# Tuning a minibinder's interface with a DUF2203 protein

The target is a bacterial DUF2203 domain-containing protein.

Target sequence: MPRLSKRTFSYDEAISLFPHVRDLTRAAVQQIETLVHTLESRGELETRRQELEEAQERIFRAWAQRVQALGAEVKGPWLVDWDSGDGYYCWRFPEEALAFFHSYEDGFAGRLPIN

Starting binder, 94 residues: MKKLTKKEYKKLFNSAYELLELKSESVKEIARKKGKSTTKVSLFYFNAKFMIKFVRQKMIENGGSLEETEKVVARLRKTFQEQFKELEKKLKKQ

Predicted complex (target, then binder):
């Protein structure tokens, strides 16, 4: 069974996958937000900082594996790129839409609106 | 061209951590004064802290130059400043 390590996407393909990636990302961020809120409301955020950071790392890794299994690339928390063959369609939580593109050279900072 | 050491990468990224600490506490104080929850600021703080760790590790793995690393750190600082300004604006609405 082929691995998706070199998948490229048309814009339409990336758009069709985007809602699933968005939902996965929203769920991961919500898990972390719940932990932060719980610890902060108990006054335990500083004393249990290490536990929070370890949980954050576990949640990030699980999220990244699921995104990568779809063939997209994880460029950081919560930044996802779809390789188009000519650059990347680019999304960062909590942006509402997959609306940006950047060349391989320009990176995230040089991204431009698709439309 | 000499590879940066892990210590040198850590030093270069410290300014991003310092900005994060300063801005996070400033915006949390605004939230407290307005009687609003600090949870969104704390969430952003931990996400940003993790982003710095992630990007630093990637620079170490890729052997990024001093100039490349300085550009990346400057970009992180600018992004965090913009995001803290947005959080602050949301707290001052209402």
């Amino acid at each position: 069974m082929p691995r998706l390590s070199k998948r490229t996407f048309s814009y339409d393909e990336a758009i069709s996958l985007f809602p699933h990636v968005r939902d996965l990302t929203r769920a991961a961020v919500q898990q972390i937000e719940t932990l932060v809120h719980t610890l902060e409301s108990r006054g335990e955020l500083e004393t249990r900082r290490q536990e929070l950071e370890e949980a954050q790392e576990r949640i990030f890794r699980a999220w990244a594996q699921r995104v990568q299994a779809l063939g997209a690339e994880v460029k950081g928390p919560w930044l996802v790129d779809w390789d188009s063959g000519d650059g990347y369609y680019c999304w960062r939580f909590p942006e509402e839409a997959l609306a940006f593109f950047h060349s391989y050279e320009d990176g995230f900072a040089g991204r431009l609106p698709i439309n | 061209m000499k590879k940066l050491t892990k210590k040198e990468y850590k030093k270069l990224f410290n300014s991003a951590y310092e900005l994060l600490e300063l801005k996070s506490e400033s915006v949390k104080e605004i939230a407290r004064k307005k009687g609003k929850s600090t949870t969104k600021v704390s969430l952003f703080y931990f996400n940003a802290k993790f982003m710095i760790k992630f990007v630093r590790q990637k620079m170490i793995e890729n052997g990024g130059s001093l100039e490349e690393t300085e550009k990346v750190v400057a970009r992180l600082r600018k992004t965090f400043q913009e995001q803290f300004k947005e959080l602050e604006k949301k707290l001052k609405k209402q």

All structures and outcomes here are computed predictions, untested by experiment.

## The binder's second helix

The first variant makes four substitutions: threonine 38 to asparagine, leucine 43 to lysine, phenylalanine 50 to threonine and methionine 51 to isoleucine. Its predicted grip is greatly loosened, with no reliable binding arrangement. In the starting binder, Thr38 hydrogen-bonds to target Glu40, Leu43 lies against target Ile32 and Glu33, and Phe50 and Met51 meet target Pro77. Losing nonpolar surface may hurt, but no single substitution can be blamed.

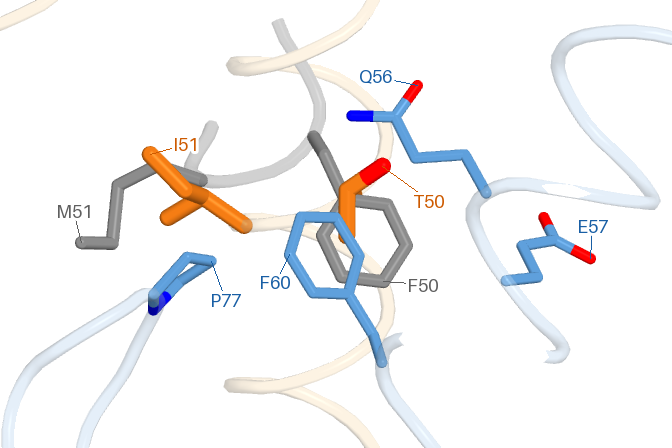
Phenylalanine 50 to threonine and methionine 51 to isoleucine near target Phe60 and Pro77, with old side chains gray, new ones orange and target residues blue. Here and below, any dashes link polar atoms that lie close in one sampled model; the text counts only contacts that most of the models share.

Versus the starting binder, phenylalanine 54 to tyrosine is predicted to bind better. Both rings rest on target Phe60, Lys75, Gly76 and Pro77, so the contacts do not explain the gain, although the added hydroxyl may suit the nearby backbone. This variant becomes the template, the best design so far and the basis for further substitutions.

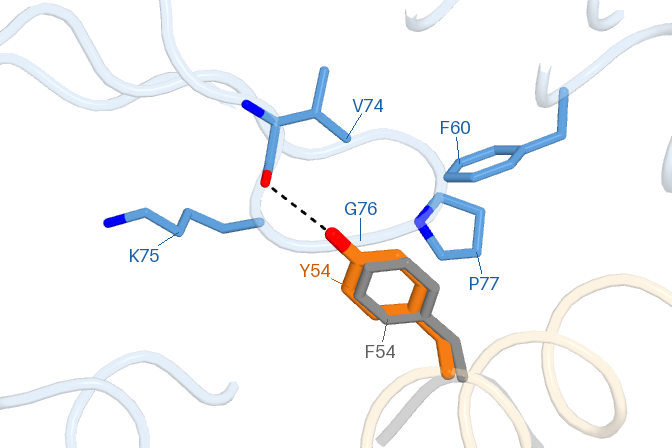
Phenylalanine 54 to tyrosine beside target Phe60 and Val74 through Pro77.

After threonine 39 to serine, phenylalanine 50 to tyrosine, lysine 58 to histidine and leucine 76 to alanine, predicted binding is sharply reduced. Ser39 keeps threonine's hydrogen bonds to target Glu40 but loses target His37. Tyr50 gains a hydrogen bond to target Glu57 while leaving target Gln56. Binder positions 58 and 76 stay off the target, but Lys40 and Leu43 lose their contacts with target Glu33 and Ile32, respectively. One new hydrogen bond evidently cannot offset everything else.

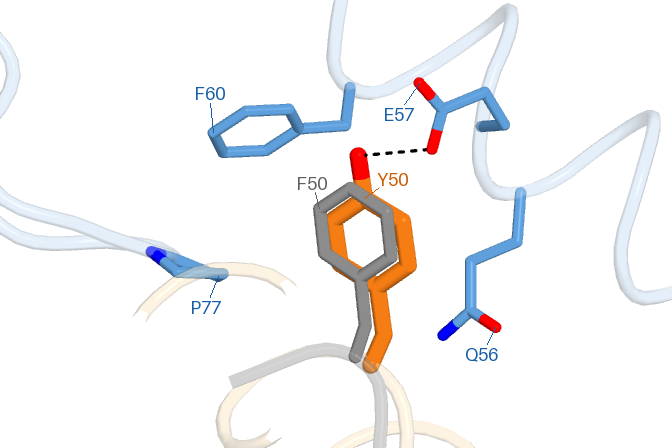
Phenylalanine 50 to tyrosine among target Gln56, Glu57, Phe60 and Pro77.

The template is next altered by tyrosine 54 to phenylalanine, arginine 75 to lysine, leucine 76 to tyrosine and glutamate 82 to histidine. Its modelled grip is loosened. Phe54 keeps the same neighbours, but none of the other new side chains, all on the binder's third helix, steadily reaches the target. Arg75's faint contact with target Ala109 goes, as does Lys40's salt bridge to target Glu33. The result fits a preference for Tyr54 without isolating it.

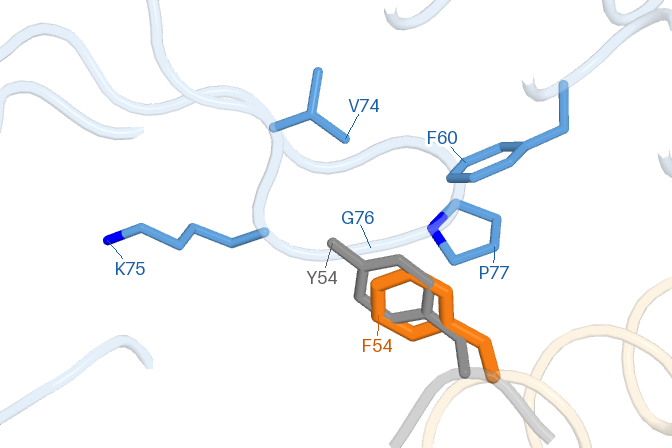
Tyrosine 54 to phenylalanine beside target Phe60 and Val74 through Pro77.

Compared with the template, asparagine 47 to lysine is expected to bind far worse, and the complex becomes too uncertain to interpret. Asn47 hydrogen-bonds to target Gln56. In this setting, a longer, charged side chain may give up that bond without finding a good alternative.

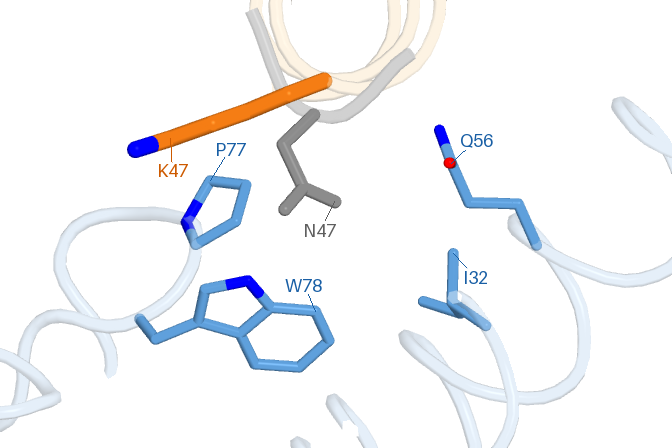
Asparagine 47 to lysine near target Ile32, Gln56, Pro77 and Trp78.

With threonine 39 to methionine, asparagine 47 to phenylalanine, lysine 78 to glutamine and glutamine 83 to glutamate, computed binding falls steeply. The binder docks differently: Met39 leaves target His37 and Glu40 for Leu45 and Glu46, while Phe47 leaves target Gln56 for Phe60, Pro77 and Trp78. Gln78 reaches target Ala109, and position 83 loses its marginal contact with target Arg92. The new packing apparently does not compensate for the hydrogen bonds lost. Tyr54 remains the only substitution carried forward.

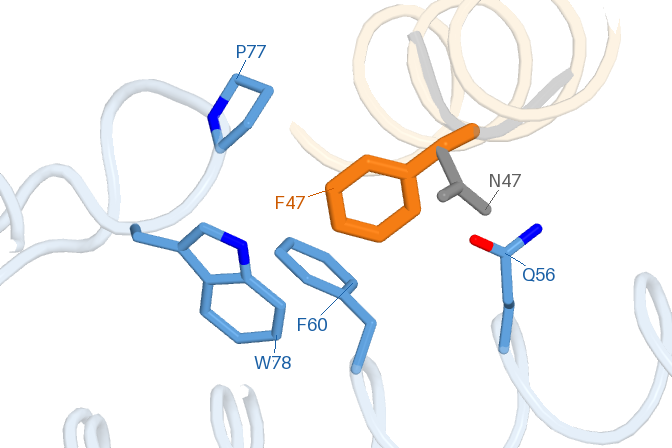
Asparagine 47 to phenylalanine near target Gln56, Phe60, Pro77 and Trp78, with the old binder superimposed on the new arrangement.

## The surface from target Glu33 to Phe60

The binder is altered by lysine 40 to arginine, leucine 43 to isoleucine, phenylalanine 46 to leucine and glutamate 82 to aspartate. Its predicted grip weakens. Arg40 does not keep the salt bridge to target Glu33, and Ile43 trades target Ile32 for Val36. Where Phe46 spans target Leu45, Arg49, Leu52 and Glu53, the smaller leucine lies against Leu52 alone, though its backbone still bonds to target Gln56. Asp82 stays clear of the target, and Ser42 loses its bond to target Glu40. Any of these changes could contribute.

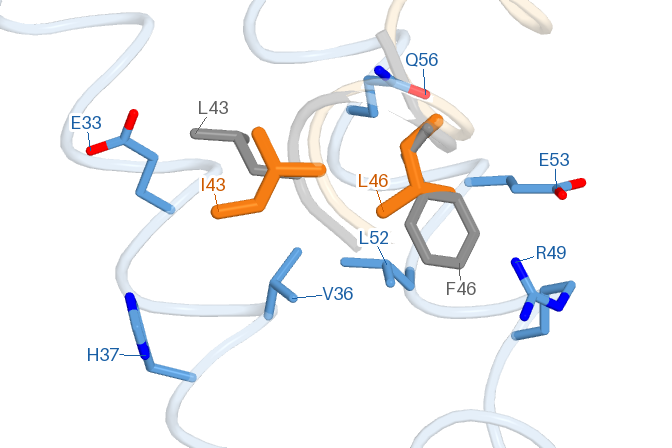
Phenylalanine 46 to leucine and leucine 43 to isoleucine near target Glu33, Val36, Arg49 and Leu52.

Against the template, a variant with lysine 49 to leucine, phenylalanine 50 to tryptophan, methionine 51 to phenylalanine and valine 72 to tyrosine is predicted to bind much worse. No dependable complex emerges. Leucine cannot reproduce Lys49's salt bridge to target Glu53, and the larger side chains at 50 and 51 may crowd target Pro77. The template's Val72 lies outside the interface.

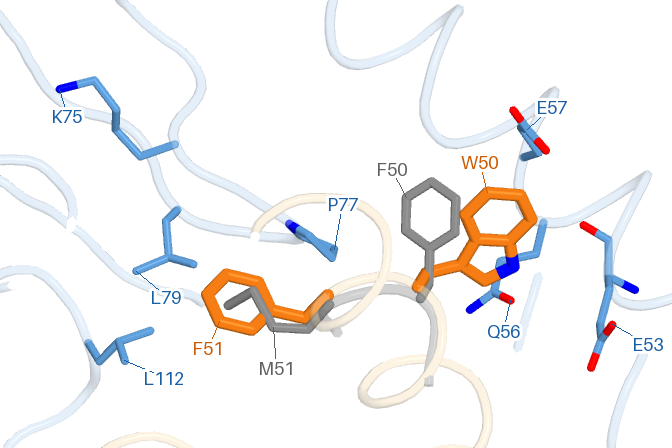
Phenylalanine 50 to tryptophan and methionine 51 to phenylalanine near target Glu57, Pro77 and Leu79, with the variant superimposed on the template's arrangement.

After phenylalanine 50 to tryptophan alone, modelled binding is again greatly reduced, without a credible placement. This substitution is therefore enough by itself to disrupt the prediction. Phe50 sits among target Gln56, Glu57, Phe60 and Pro77, where tryptophan's double ring is probably too bulky.

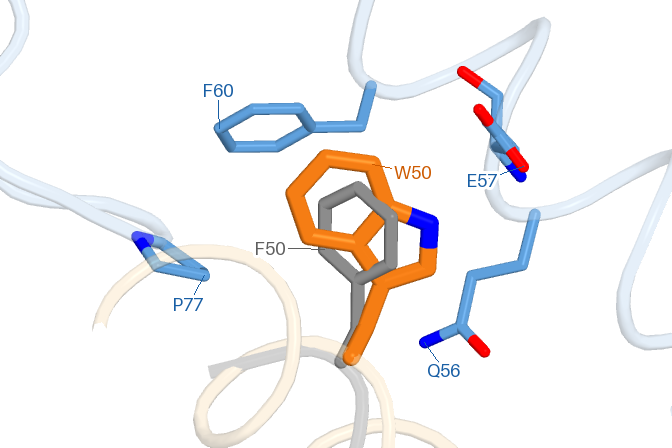
Phenylalanine 50 to tryptophan among target Gln56, Glu57, Phe60 and Pro77.

Another variant combines phenylalanine 46 to leucine, lysine 49 to isoleucine, phenylalanine 50 to methionine and valine 72 to isoleucine. Its expected grip slackens. Flexible Met50 keeps all of phenylalanine's neighbours, Leu46 again covers less surface, and Ile72 stays away from the target. The polar network changes considerably: Ile49 loses target Glu53, and binder Lys53 switches to that glutamate from target Glu57. Binder Lys40 and Asn47 also lose their partners. These losses are a plausible cost.

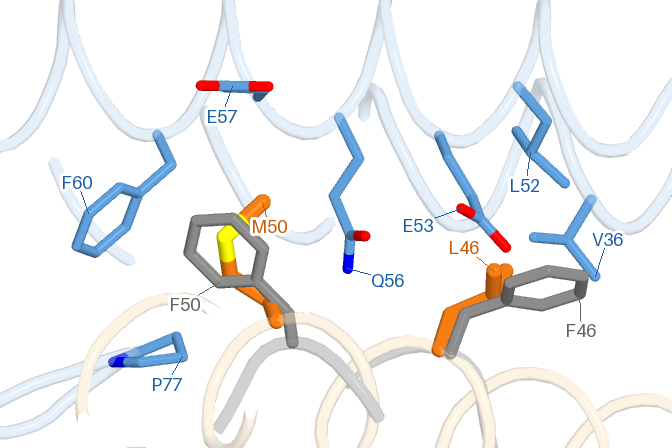
Phenylalanine 46 to leucine and phenylalanine 50 to methionine near target Leu52, Gln56, Phe60 and Pro77.

Versus the template, phenylalanine 46 to lysine is computed to bind worse. The binder shifts, and Lys46 touches only target Glu53, losing the packing on target Leu45, Arg49 and Leu52 and the backbone bond to Gln56. A charged side chain probably suits this leucine-lined patch poorly. The template stands.

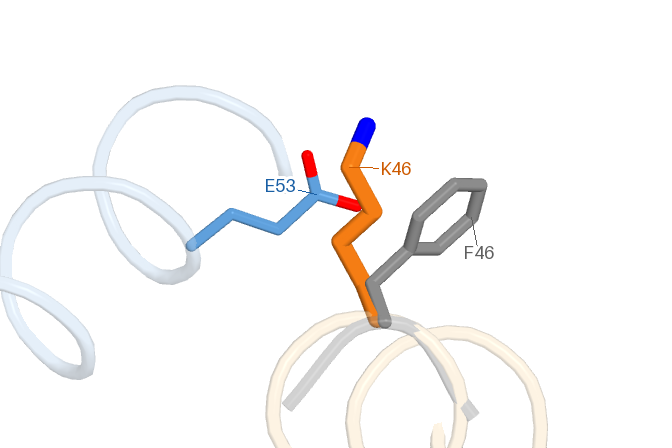
Phenylalanine 46 to lysine beside target Glu53, with the old binder superimposed on the new arrangement.

## Around target Trp78 and Glu53

With serine 42 to asparagine, asparagine 47 to lysine, phenylalanine 50 to leucine and arginine 75 to phenylalanine, predicted binding improves. Asn42 preserves the hydrogen bond to target Glu40 and adds packing on target Leu45. Lys47 exchanges the bond to target Gln56 for contact with Pro77 and Trp78. Leu50 keeps target Gln56, Phe60 and Pro77, while Phe75 settles on target Ala109, which arginine only grazed. Binder Leu43 also gains target Val36, though Lys40 loses its salt bridge.

Lys47 was very damaging alone, so its effect depends on its companions. Perhaps the smaller Leu50 makes room for it, but the credit cannot be divided. All four substitutions enter the template.

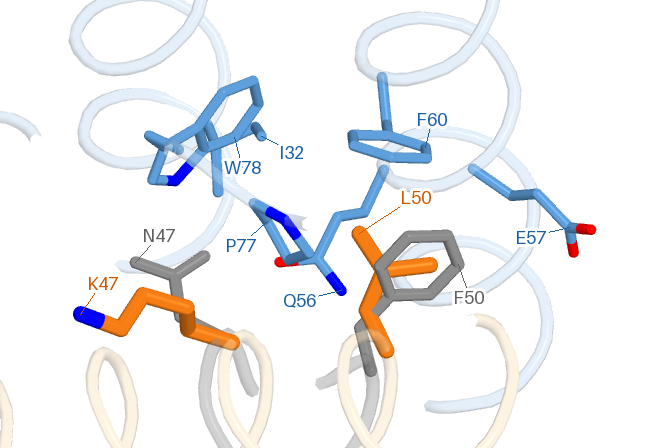
Phenylalanine 50 to leucine and asparagine 47 to lysine near target Gln56, Phe60, Pro77 and Trp78.

The new template is altered by lysine 47 to histidine, and its modelled grip stays about the same. Histidine gives up target Pro77 but lies against target Val29 and Trp78, hydrogen-bonding to the latter. Binder Lys40 regains target Glu33 while Leu43 loses target Val36. The exchanges seem to balance, and Lys47 is retained.

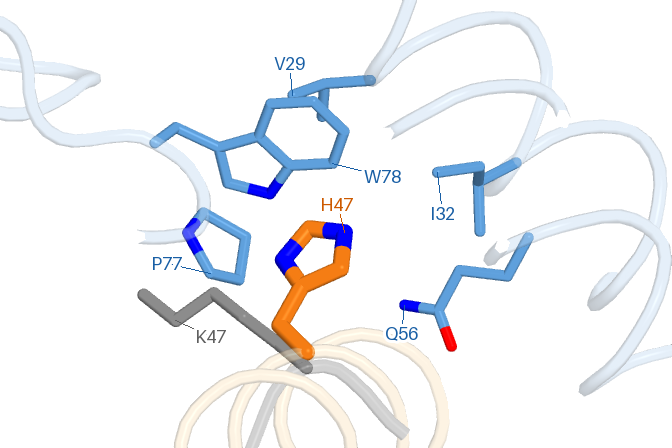
Lysine 47 to histidine near target Val29, Pro77 and Trp78.

Compared with the template, lysine 49 to arginine is predicted to bind far worse. Both side chains lie against target Glu53 and form a salt bridge with it. Elsewhere, binder Tyr45 loses its hydrogen bond to target Arg49 and Tyr54 gains contact with target Val74. These modest differences do not clearly explain so large a drop. Lysine stays.

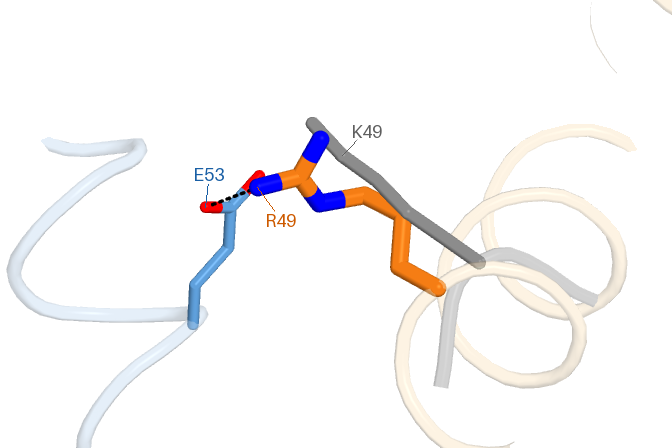
Lysine 49 to arginine beside target Glu53.

## Facing the target's helices

After phenylalanine 46 to leucine alone, computed binding is improved. Leu46 gives up target Leu45 and Arg49 but keeps Leu52, Glu53 and the backbone bond to Gln56, while binder Thr39 gains packing on target Glu40. The smaller side chain may let the helix seat more comfortably. Leu46 appeared in two weaker combinations on the earlier template, so a group's outcome is a poor guide to each member. It now joins the template.

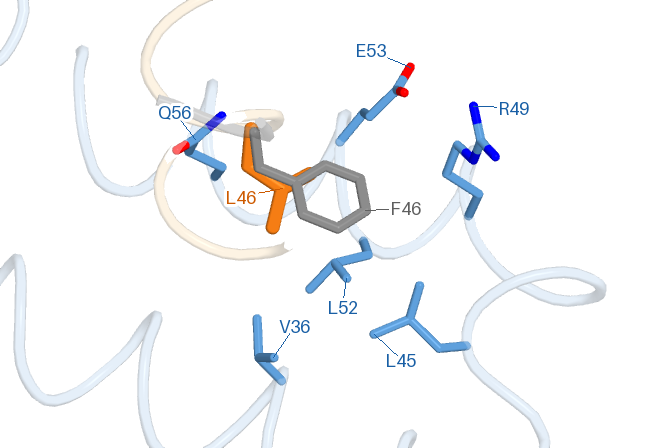
Phenylalanine 46 to leucine near target Leu45, Arg49, Leu52, Glu53 and Gln56.

The binder is then altered by leucine 43 to isoleucine. Its predicted grip is severely loosened, leaving no trustworthy complex. Leu43 fits against target Ile32, Glu33 and Val36. Isoleucine is the same size but branches nearer the backbone, which may spoil that fit. In the earlier combination it remained docked but lost target Ile32, also suggesting that shape matters. Leucine is kept.

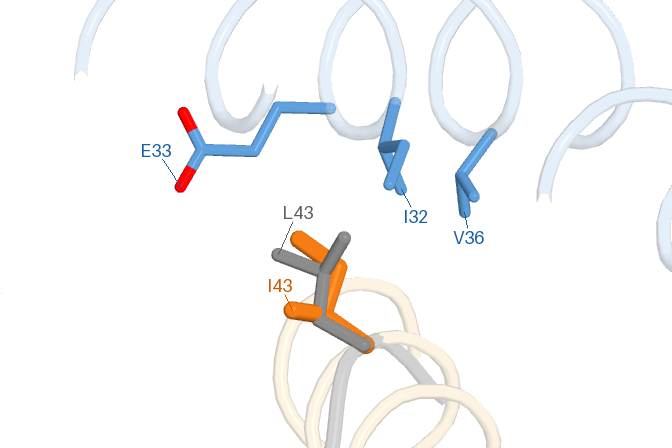
Leucine 43 to isoleucine beside target Ile32, Glu33 and Val36.

Versus the Leu46 template, lysine 49 to arginine is expected to bind about equally well. The packing and salt bridge with target Glu53 persist. Lysine's close approach to the like-charged target Arg49 disappears, but so does Leu46's contact with target Glu53. The substitution that was costly beside Phe46 is thus neutral beside Leu46, and the template is unchanged.

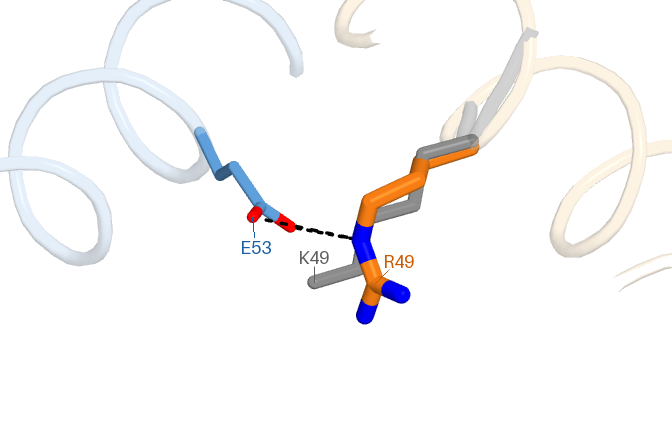
Lysine 49 to arginine next to target Glu53, in the Leu46 template.

## The assembled interface

The best design carries Asn42, Leu46, Lys47, Leu50, Tyr54 and Phe75. It is predicted to bind far better than the starting binder, with a confidently modelled interface.

Its sequence: MKKLTKKEYKKLFNSAYELLELKSESVKEIARKKGKSTTKVNLFYLKAKLMIKYVRQKMIENGGSLEETEKVVAFLRKTFQEQFKELEKKLKKQ

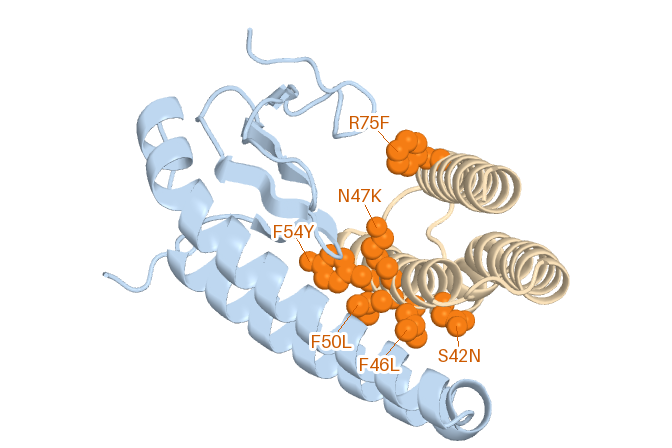
The whole final complex, with the target pale blue, the binder pale orange and side chains that differ from the start as orange spheres.

The predictions favor a binder whose second helix presents leucines at 43, 46 and 50, facing target Ile32 and Val36, Leu52, and Phe60 and Pro77, respectively. Binder Met51 and Lys47 cover the target's surface from Gly76 to Leu79, and histidine serves about as well at 47. Position 54 prefers tyrosine, which in this design hydrogen-bonds to the backbone of target Val74. From the third helix, Phe75 rests on target Phe108 and Ala109, though its contribution was never isolated.

Polar partners accompany this packing. Binder Thr39 and Asn42 hydrogen-bond to target Glu40, and Tyr45 to target Arg49. Binder Lys28, Lys49 and Lys53 pair with target Glu46, Glu53 and Glu57, respectively.

The predictions disfavor tryptophan at 50, lysine at 46 and isoleucine at 43. They also advise caution with lysine at 47 and arginine at 49, whose effects depend on the rest of the binder and need reassessing whenever it changes.